Designing a minibinder against a YceI family protein

The binder covers a surface of helices, strands and loops on the YceI family protein of Exilibacterium tricleocarpae, where hydrophobic side chains lie among charged ones.

Target sequence: MKASWIKRICAMVALVATAGTAAADWQLDPSQSALYFASVKSDTIGEIHAFKTISGTMTKDGQVELLIDLASVETSIPIRNSRMKDMLFEVAKFPQARVSAKVDYPRFNQLGAGESLTQALSIDLELHDRRQTLQTEVQAVKLAGDRILVTAVRPILLNTGDFGLTEGVEKLRAIVQLPSISPMVPITINLVFARHTAP

Starting binder, 83 residues: SKEGEKEMEKLLEEIGKYLPPEFHEKMKEAYEEYKRQGGKHGHNLREQFLLIAFSEKEKYPDADSSEIEKILNKMVKVVDANQ

Predicted starting complex, target first:
């Protein structure tokens, strides 16, 4: 009889502790965040494109997840947006890119306003029908209002061939009668994370 | 140029005889935007013409694509010459 009461109390304590570790501590503010990528056509014509819909979280164990809605691609030419969605990204099959990384959460959480840190990161990128690990370095700057700005220290370089995108790039190149479209894609990010707190 | 502009307007009128109205309007809109921007983004106009024509061919595969392609190739040459 006494043993059953002790087991019930221990189970309740264990459940509370487990629940407390699952919540996201930081959430991406999409209105203050941006992801841009560049394309080069005919060797000399550079253009900047964006994904307009991104989301993300950072948990207390330092796990960062970003989701990029590939249907939100914006090239300033609506018909090109449509063709990239259906022929390059194949968004009906692969609607999102996913980025996963682990940060040193105690260092990020200790930042005071105006302070910064850098961290080398190994990021896992799922894009199209492939998953690759990329090496990068990020800078985090603590902002007012319990926010952190995260940037890549240098542009991230992506090769479309590493993600099964070669056929889609070739189809688009042929349709628009270009001599070339570069497989090398520079990427920049500016991500603002806000602490998830009720006012 | 004014000579290139007059030639393009003739070609846009001519290709309209073979295009569904939806795609013809998209080509005209692309050309008017190109002109509003001072004729400085010919590579974007060229791409729009080609992507719109591809969309017409995809939706209406039995259309007389040889006439569309012939006129389209002339339009592309006018854009390229104006750059």
């Amino acid at each position: 009889m006494k043993a059953s009461w002790i087991k019930r109390i221990c189970a309740m304590v264990a459940l509370v502790a487990t629940a407390g570790t699952a919540a996201a501590d930081w959430q991406l503010d999409p209105s203050q965040s941006a992801l841009y990528f560049a394309s080069v056509k005919s060797d000399t014509i550079g253009e900047i494109h964006a994904f307009k819909t991104i989301s993300g979280t950072m948990t207390k164990d330092g796990q960062v997840e970003l989701l990029i809605d590939l249907a939100s691609v914006e090239t300033s030419i609506p018909i090109r947006n449509s063709r990239m969605k259906d022929m390059l990204f194949e968004v009906a099959k692969f609607p999102q890119a996913r980025v996963s990384a682990k940060v040193d959460y105690p260092r990020f959480n200790q930042l005071g306003a105006g302070e910064s840190l850098t961290q080398a990161l190994s990021i896992d990128l799922e894009l199209h029908d492939r998953r690759q690990t990329l090496q990068t370095e990020v800078q985090a700057v603590k902002l007012a209002g319990d926010r952190i700005l995260v940037t890549a220290v240098r542009p991230i370089l992506l090769n479309t061939g590493d993600f099964g995108l070669t056929e889609g790039v070739e189809k688009l190149r042929a349709i628009v009668q270009l001599p070339s479209i570069s497989p090398m894609v520079p990427i920049t990010i500016n991500l603002v994370f806000a602490r998830h707190t009720a006012p | 140029s004014k000579e290139g502009e007059k030639e393009m307007e003739k070609l846009l009128e001519e290709i309209g005889k073979y295009l569904p109205p939806e795609f013809h309007e998209k080509m005209k809109e692309a050309y008017e935007e190109y002109k509003r921007q001072g004729g400085k983004h010919g590579h974007n106009l060229r791409e729009q013409f080609l992507l719109i024509a591809f969309s017409e061919k995809e939706k209406y595969p039995d259309a007389d694509s040889s006439e569309i392609e012939k006129i389209l190739n002339k339009m592309v040459k006018v854009v390229d010459a104006n750059q």

The binder's third helix, home to every replaced position unless noted, faces target residues including I77, I79, V176, K41, R80 and R83. Both chains start with a glutamate numbered 47. All structures and outcomes here come from computation, not from measurement.

1. Q: How does L51M compare with the starting design? A: It scores below it. Methionine keeps leucine's contacts with target I79, R80 and V176 but loses R83. Although binder S55 now lies against that arginine, binder E58 loses its salt bridge to it, and binder F54 leaves target I175. Branched leucine may fit this spot better.

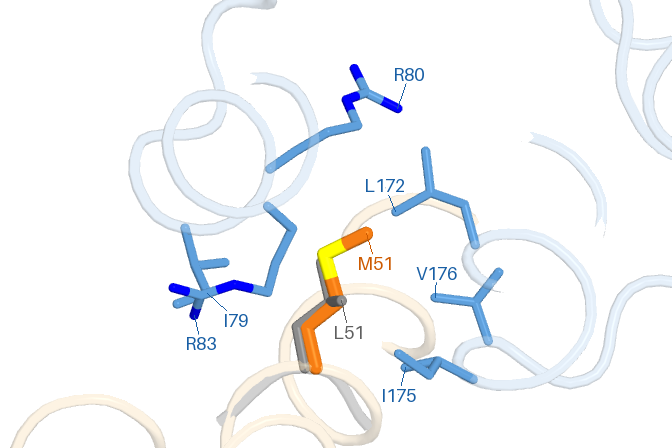
L51M beside target I79, R80, R83 and V176, with the old side chain gray, the new one orange and target residues blue. These views use one predicted model apiece and draw its polar contacts as dashes; only those that persist from model to model count as bonds in the text.

2. Q: What does L51Q/F54I/S55E do? A: It is strongly disfavored by the calculation, which cannot place the binder reliably. Making the hydrophobic L51 polar is a plausible cause, but the variant also alters the side chains that met target I175 and hydrogen-bonded to target R83.

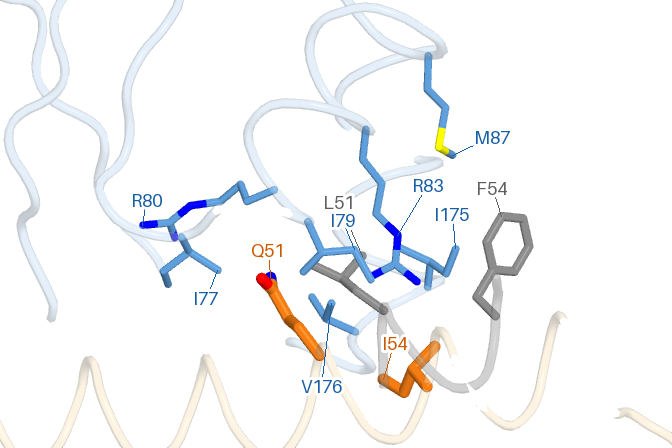
L51Q and F54I near target I79, R83, I175 and V176.

3. Q: How does L50F fare? A: It scores about level, so the starting design stays. The ring rests on target V176 and Q177, as leucine did. Gains elsewhere, including a hydrogen bond from binder E69 to target Q177, may offset the contacts lost by binder F54 and E58.

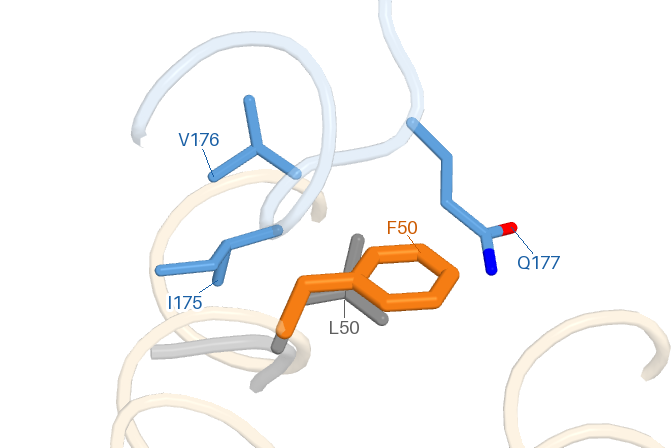
L50F beside target I175, V176 and Q177.

4. Q: What follows from E47D in the binder? A: It comes out far ahead in the prediction and becomes the running best. The shorter aspartate keeps the salt bridge to target K41 and the contact with V176, gives up R80, and no longer sits close to the target's own negative E47. Binder N44 gains hydrogen bonds to target K41, E47 and R80, while binder L51 loses touch with R83. Less repulsion and a better polar network probably explain the gain.

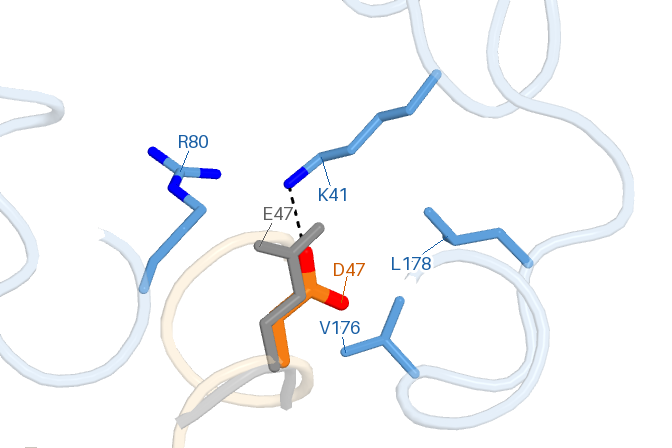
E47D among target K41, R80 and V176.

5. Q: Where does N44S/D47E/E58G land? A: Far below the running best. Serine lacks the hydrogen bonds of N44 and only grazes target I77, glutamate regains target R80 but again approaches target E47, and glycine removes the salt bridge to target R83. Any of these could contribute.

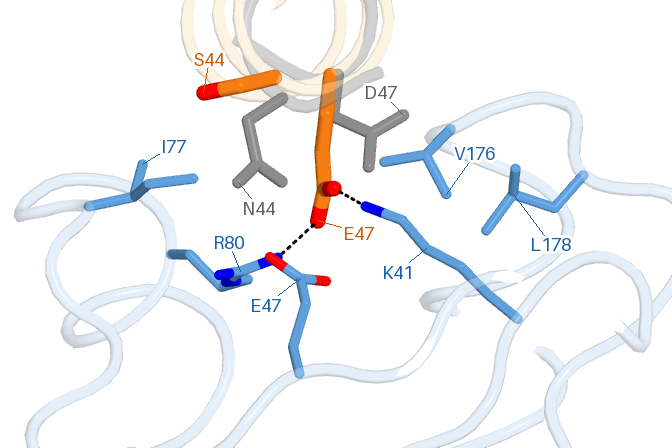
D47E and N44S near target K41, E47, I77 and R80.

6. Q: What is the effect of S55D? A: It is predicted to stabilize the complex and is carried forward. A hydrogen bond to target R83 becomes a salt bridge, and the aspartate also touches target I79. A negative charge likely suits the arginine better than a neutral hydroxyl does.

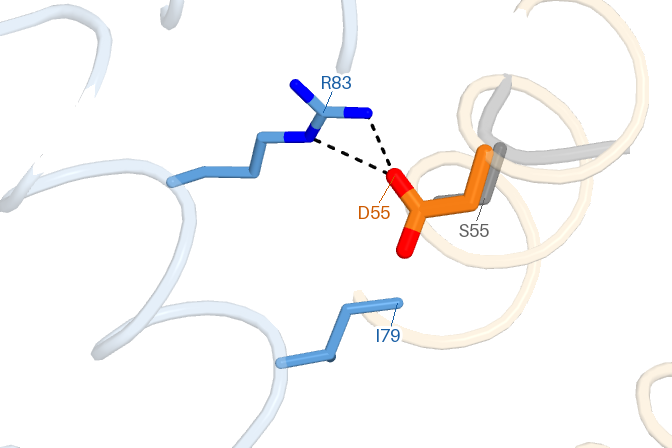
S55D beside target I79 and R83.

7. Q: How does L50F/F54W/N73Q compare? A: It is favored by the calculation, and all three replacements join the running best. F50 still lies on target V176 and Q177, and W54 on target R83, M87 and I175. On the fourth helix, Q73 hydrogen-bonds to target Q177, where the shorter asparagine had no lasting contact. Binder D55 loses target I79, and binder E58 its salt bridge. This variant alone cannot apportion the credit.

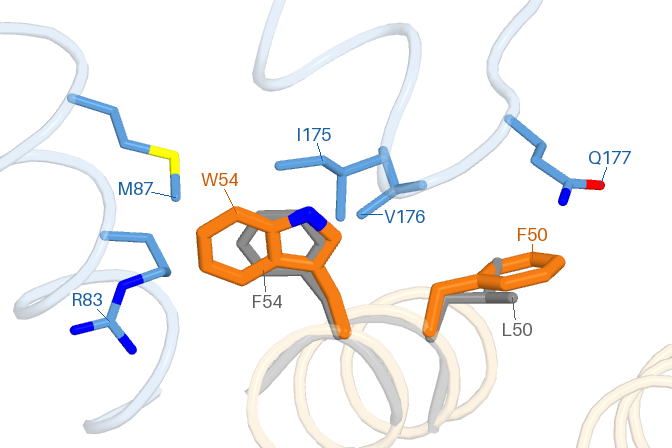
F54W and L50F against target R83, M87, I175, V176 and Q177.

8. Q: What happens with F50L/D55V/Q73Y? A: It falls far behind in the prediction, with no dependable binding arrangement. Valine cannot keep the salt bridge to target R83, and the side chains meeting target V176 and Q177 change too, so the cause is unresolved.

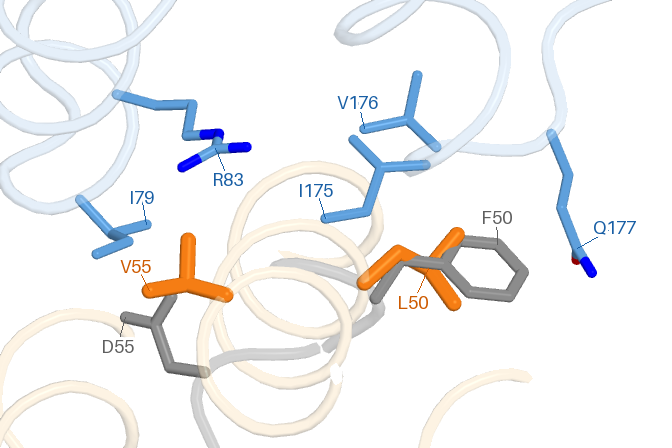
F50L and D55V near target R83, V176 and Q177.

9. Q: What does D47M/F50I/L51A do? A: It scores far below the running best, and its placement is uncertain. It removes the charge paired with target K41 and shrinks the hydrophobic side chains around target V176, either of which could be costly.

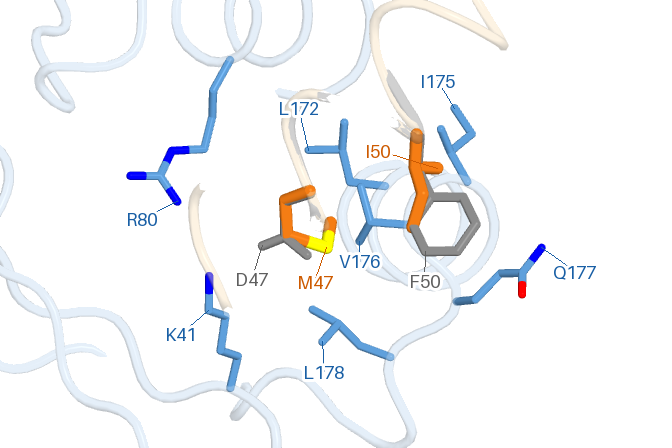
D47M and F50I, laid onto the earlier design's pose, near target K41, V176 and Q177.

10. Q: How does W54F fare? A: The prediction is about unchanged, and W54 stays. Phenylalanine meets the same target R83, M87 and I175, while binder D55 regains target I79 and binder E58 its salt bridge. The gain in variant 7 therefore probably owes more to F50, Q73 or both.

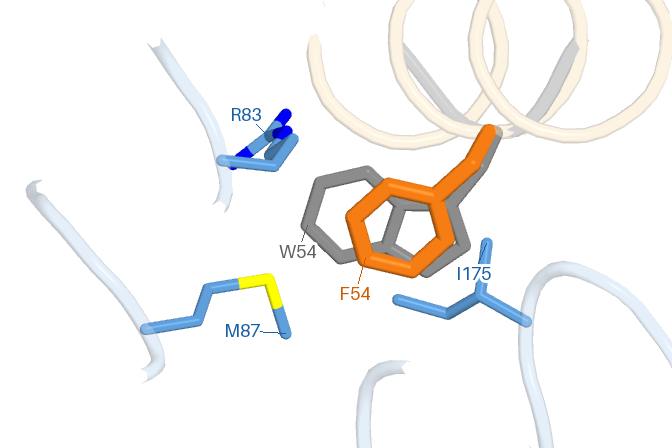
W54F beside target R83, M87 and I175.

11. Q: And W54G? A: It is predicted to destabilize the complex. Glycine loses target M87 and I175 and scarcely reaches R83. Binder R46 gains a hydrogen bond to the backbone of target Q177 and binder E58 a salt bridge to R83, but these apparently cannot replace an aromatic ring.

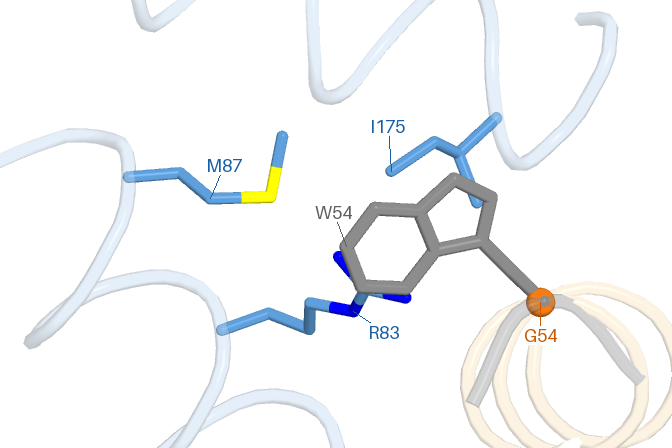
W54G beside target R83, M87 and I175.

12. Q: Where does Q48H land? A: It comes out behind in the prediction. Both side chains rest on target I77, so the local contact does not explain this. Binder D55 gains target I79, and binder D47 now bridges to target R80 but nears target E47, possibly reviving the repulsion.

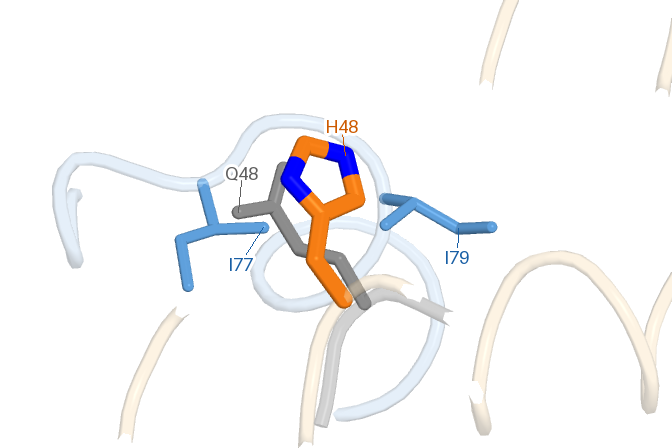
Q48H next to target I77 and I79.

13. Q: What is the effect of L51E? A: The calculation strongly disfavors it. Glutamate still touches target I79 and V176 and forms a salt bridge and a backbone hydrogen bond with R83, but loses R80. Target Q177 loses its bond to binder Q73 while its backbone gains one from binder R46. Placing a charge between hydrophobic residues probably costs more than the salt bridge returns.

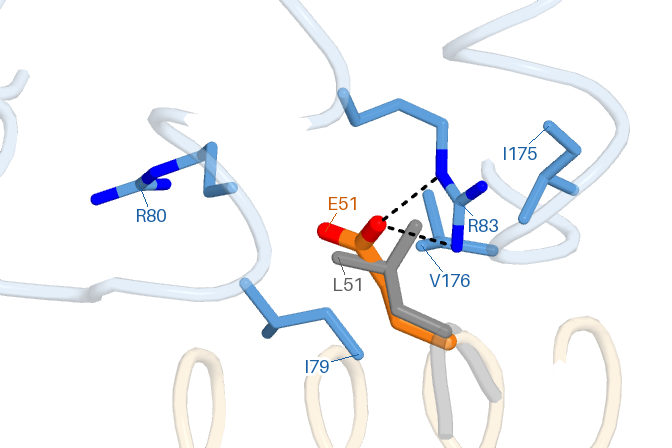
L51E among target I79, R80, R83 and V176.

14. Q: How does D47I/F50W/L51F compare? A: It scores far below the running best and yields no trustworthy complex. The charge facing target K41 is gone, and bulkier rings may crowd target V176, though these effects cannot be separated.

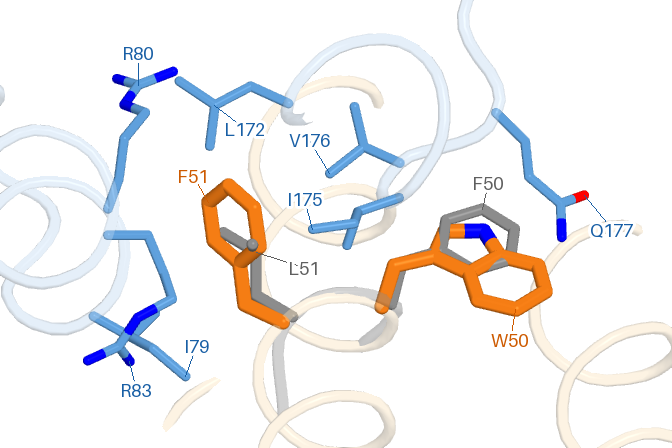
L51F and F50W, laid onto the earlier design's pose, near target I79, R80, V176 and Q177.

15. Q: What happens with D47E/I52L/Q73T? A: It is disfavored by the calculation. Glutamate adds a salt bridge to target R80 but again approaches target E47, leucine keeps isoleucine's contact with target I79, and threonine loses the hydrogen bond to target Q177. The repulsion and the lost bond are the likelier causes.

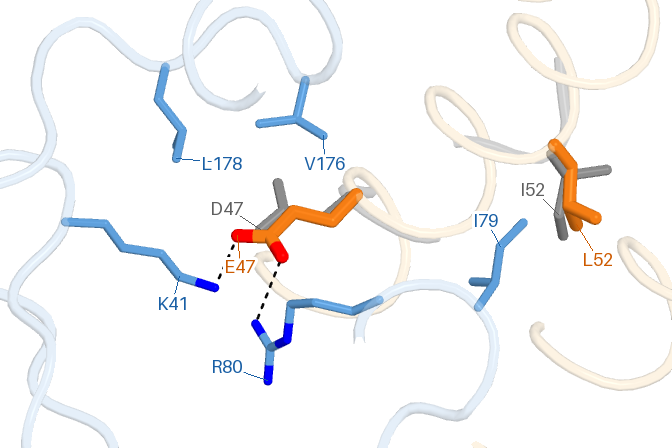
D47E and I52L near target K41, I79 and R80.

16. Q: What does D47V do? A: It is predicted to destabilize the complex greatly, leaving no reliable model of the contacts. Valine could in principle lie against target V176, but it cannot pair with target K41, which suggests that the aspartate's charge matters.

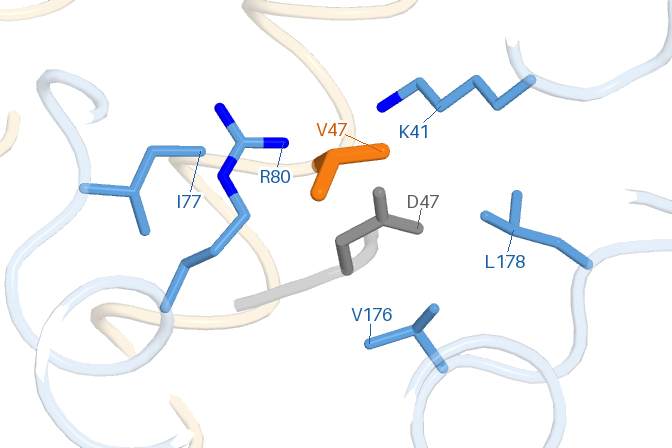
D47V among target K41, R80 and V176.

17. Q: How does D47M fare? A: It comes out far behind in the prediction, and the binder cannot be placed with confidence. Methionine is flexible and unbranched, so the missing salt bridge to target K41 seems a better explanation for both single replacements than valine's shape.

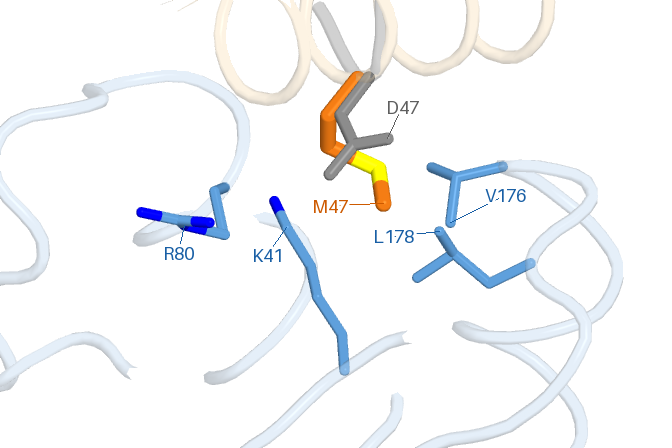
D47M, laid onto the earlier design's pose, near target K41, R80 and V176.

The overall best is variant 7, which carries E47D/L50F/F54W/S55D/N73Q. It scores far above the start, and its interface is predicted with confidence.

Final sequence: SKEGEKEMEKLLEEIGKYLPPEFHEKMKEAYEEYKRQGGKHGHNLRDQFFLIAWDEKEKYPDADSSEIEKILQKMVKVVDANQ

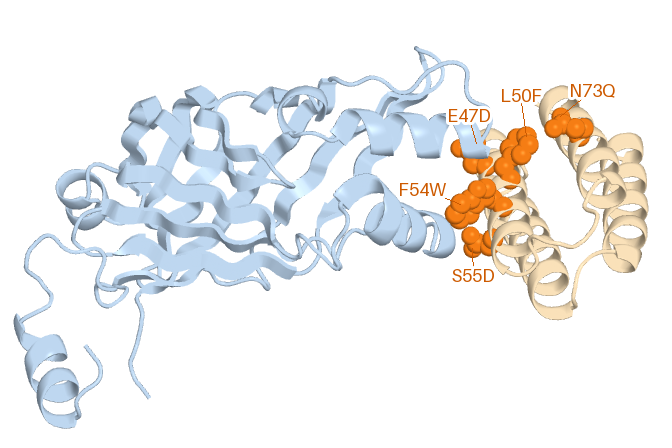
The whole final complex, with the target pale blue, the binder pale orange and side chains that differ from the start as orange spheres.

The predictions favor a helix with a hydrophobic center flanked by short acidic side chains. At the center, they prefer leucine at binder position 51, against target I79 and V176, and either phenylalanine or tryptophan at 54, over target M87 and I175. Position 50 accepts leucine or phenylalanine in the starting design.

On the flanks, they favor aspartate at 47, paired with target K41 yet clear of target E47, and aspartate at 55, paired with target R83. Hydrogen bonds from binder N44 and Q73 appear useful, though neither position is tested alone. The replacements to avoid, by these predictions, are glutamate or a hydrophobic residue at 47, histidine at 48, methionine or glutamate at 51, and glycine at 54.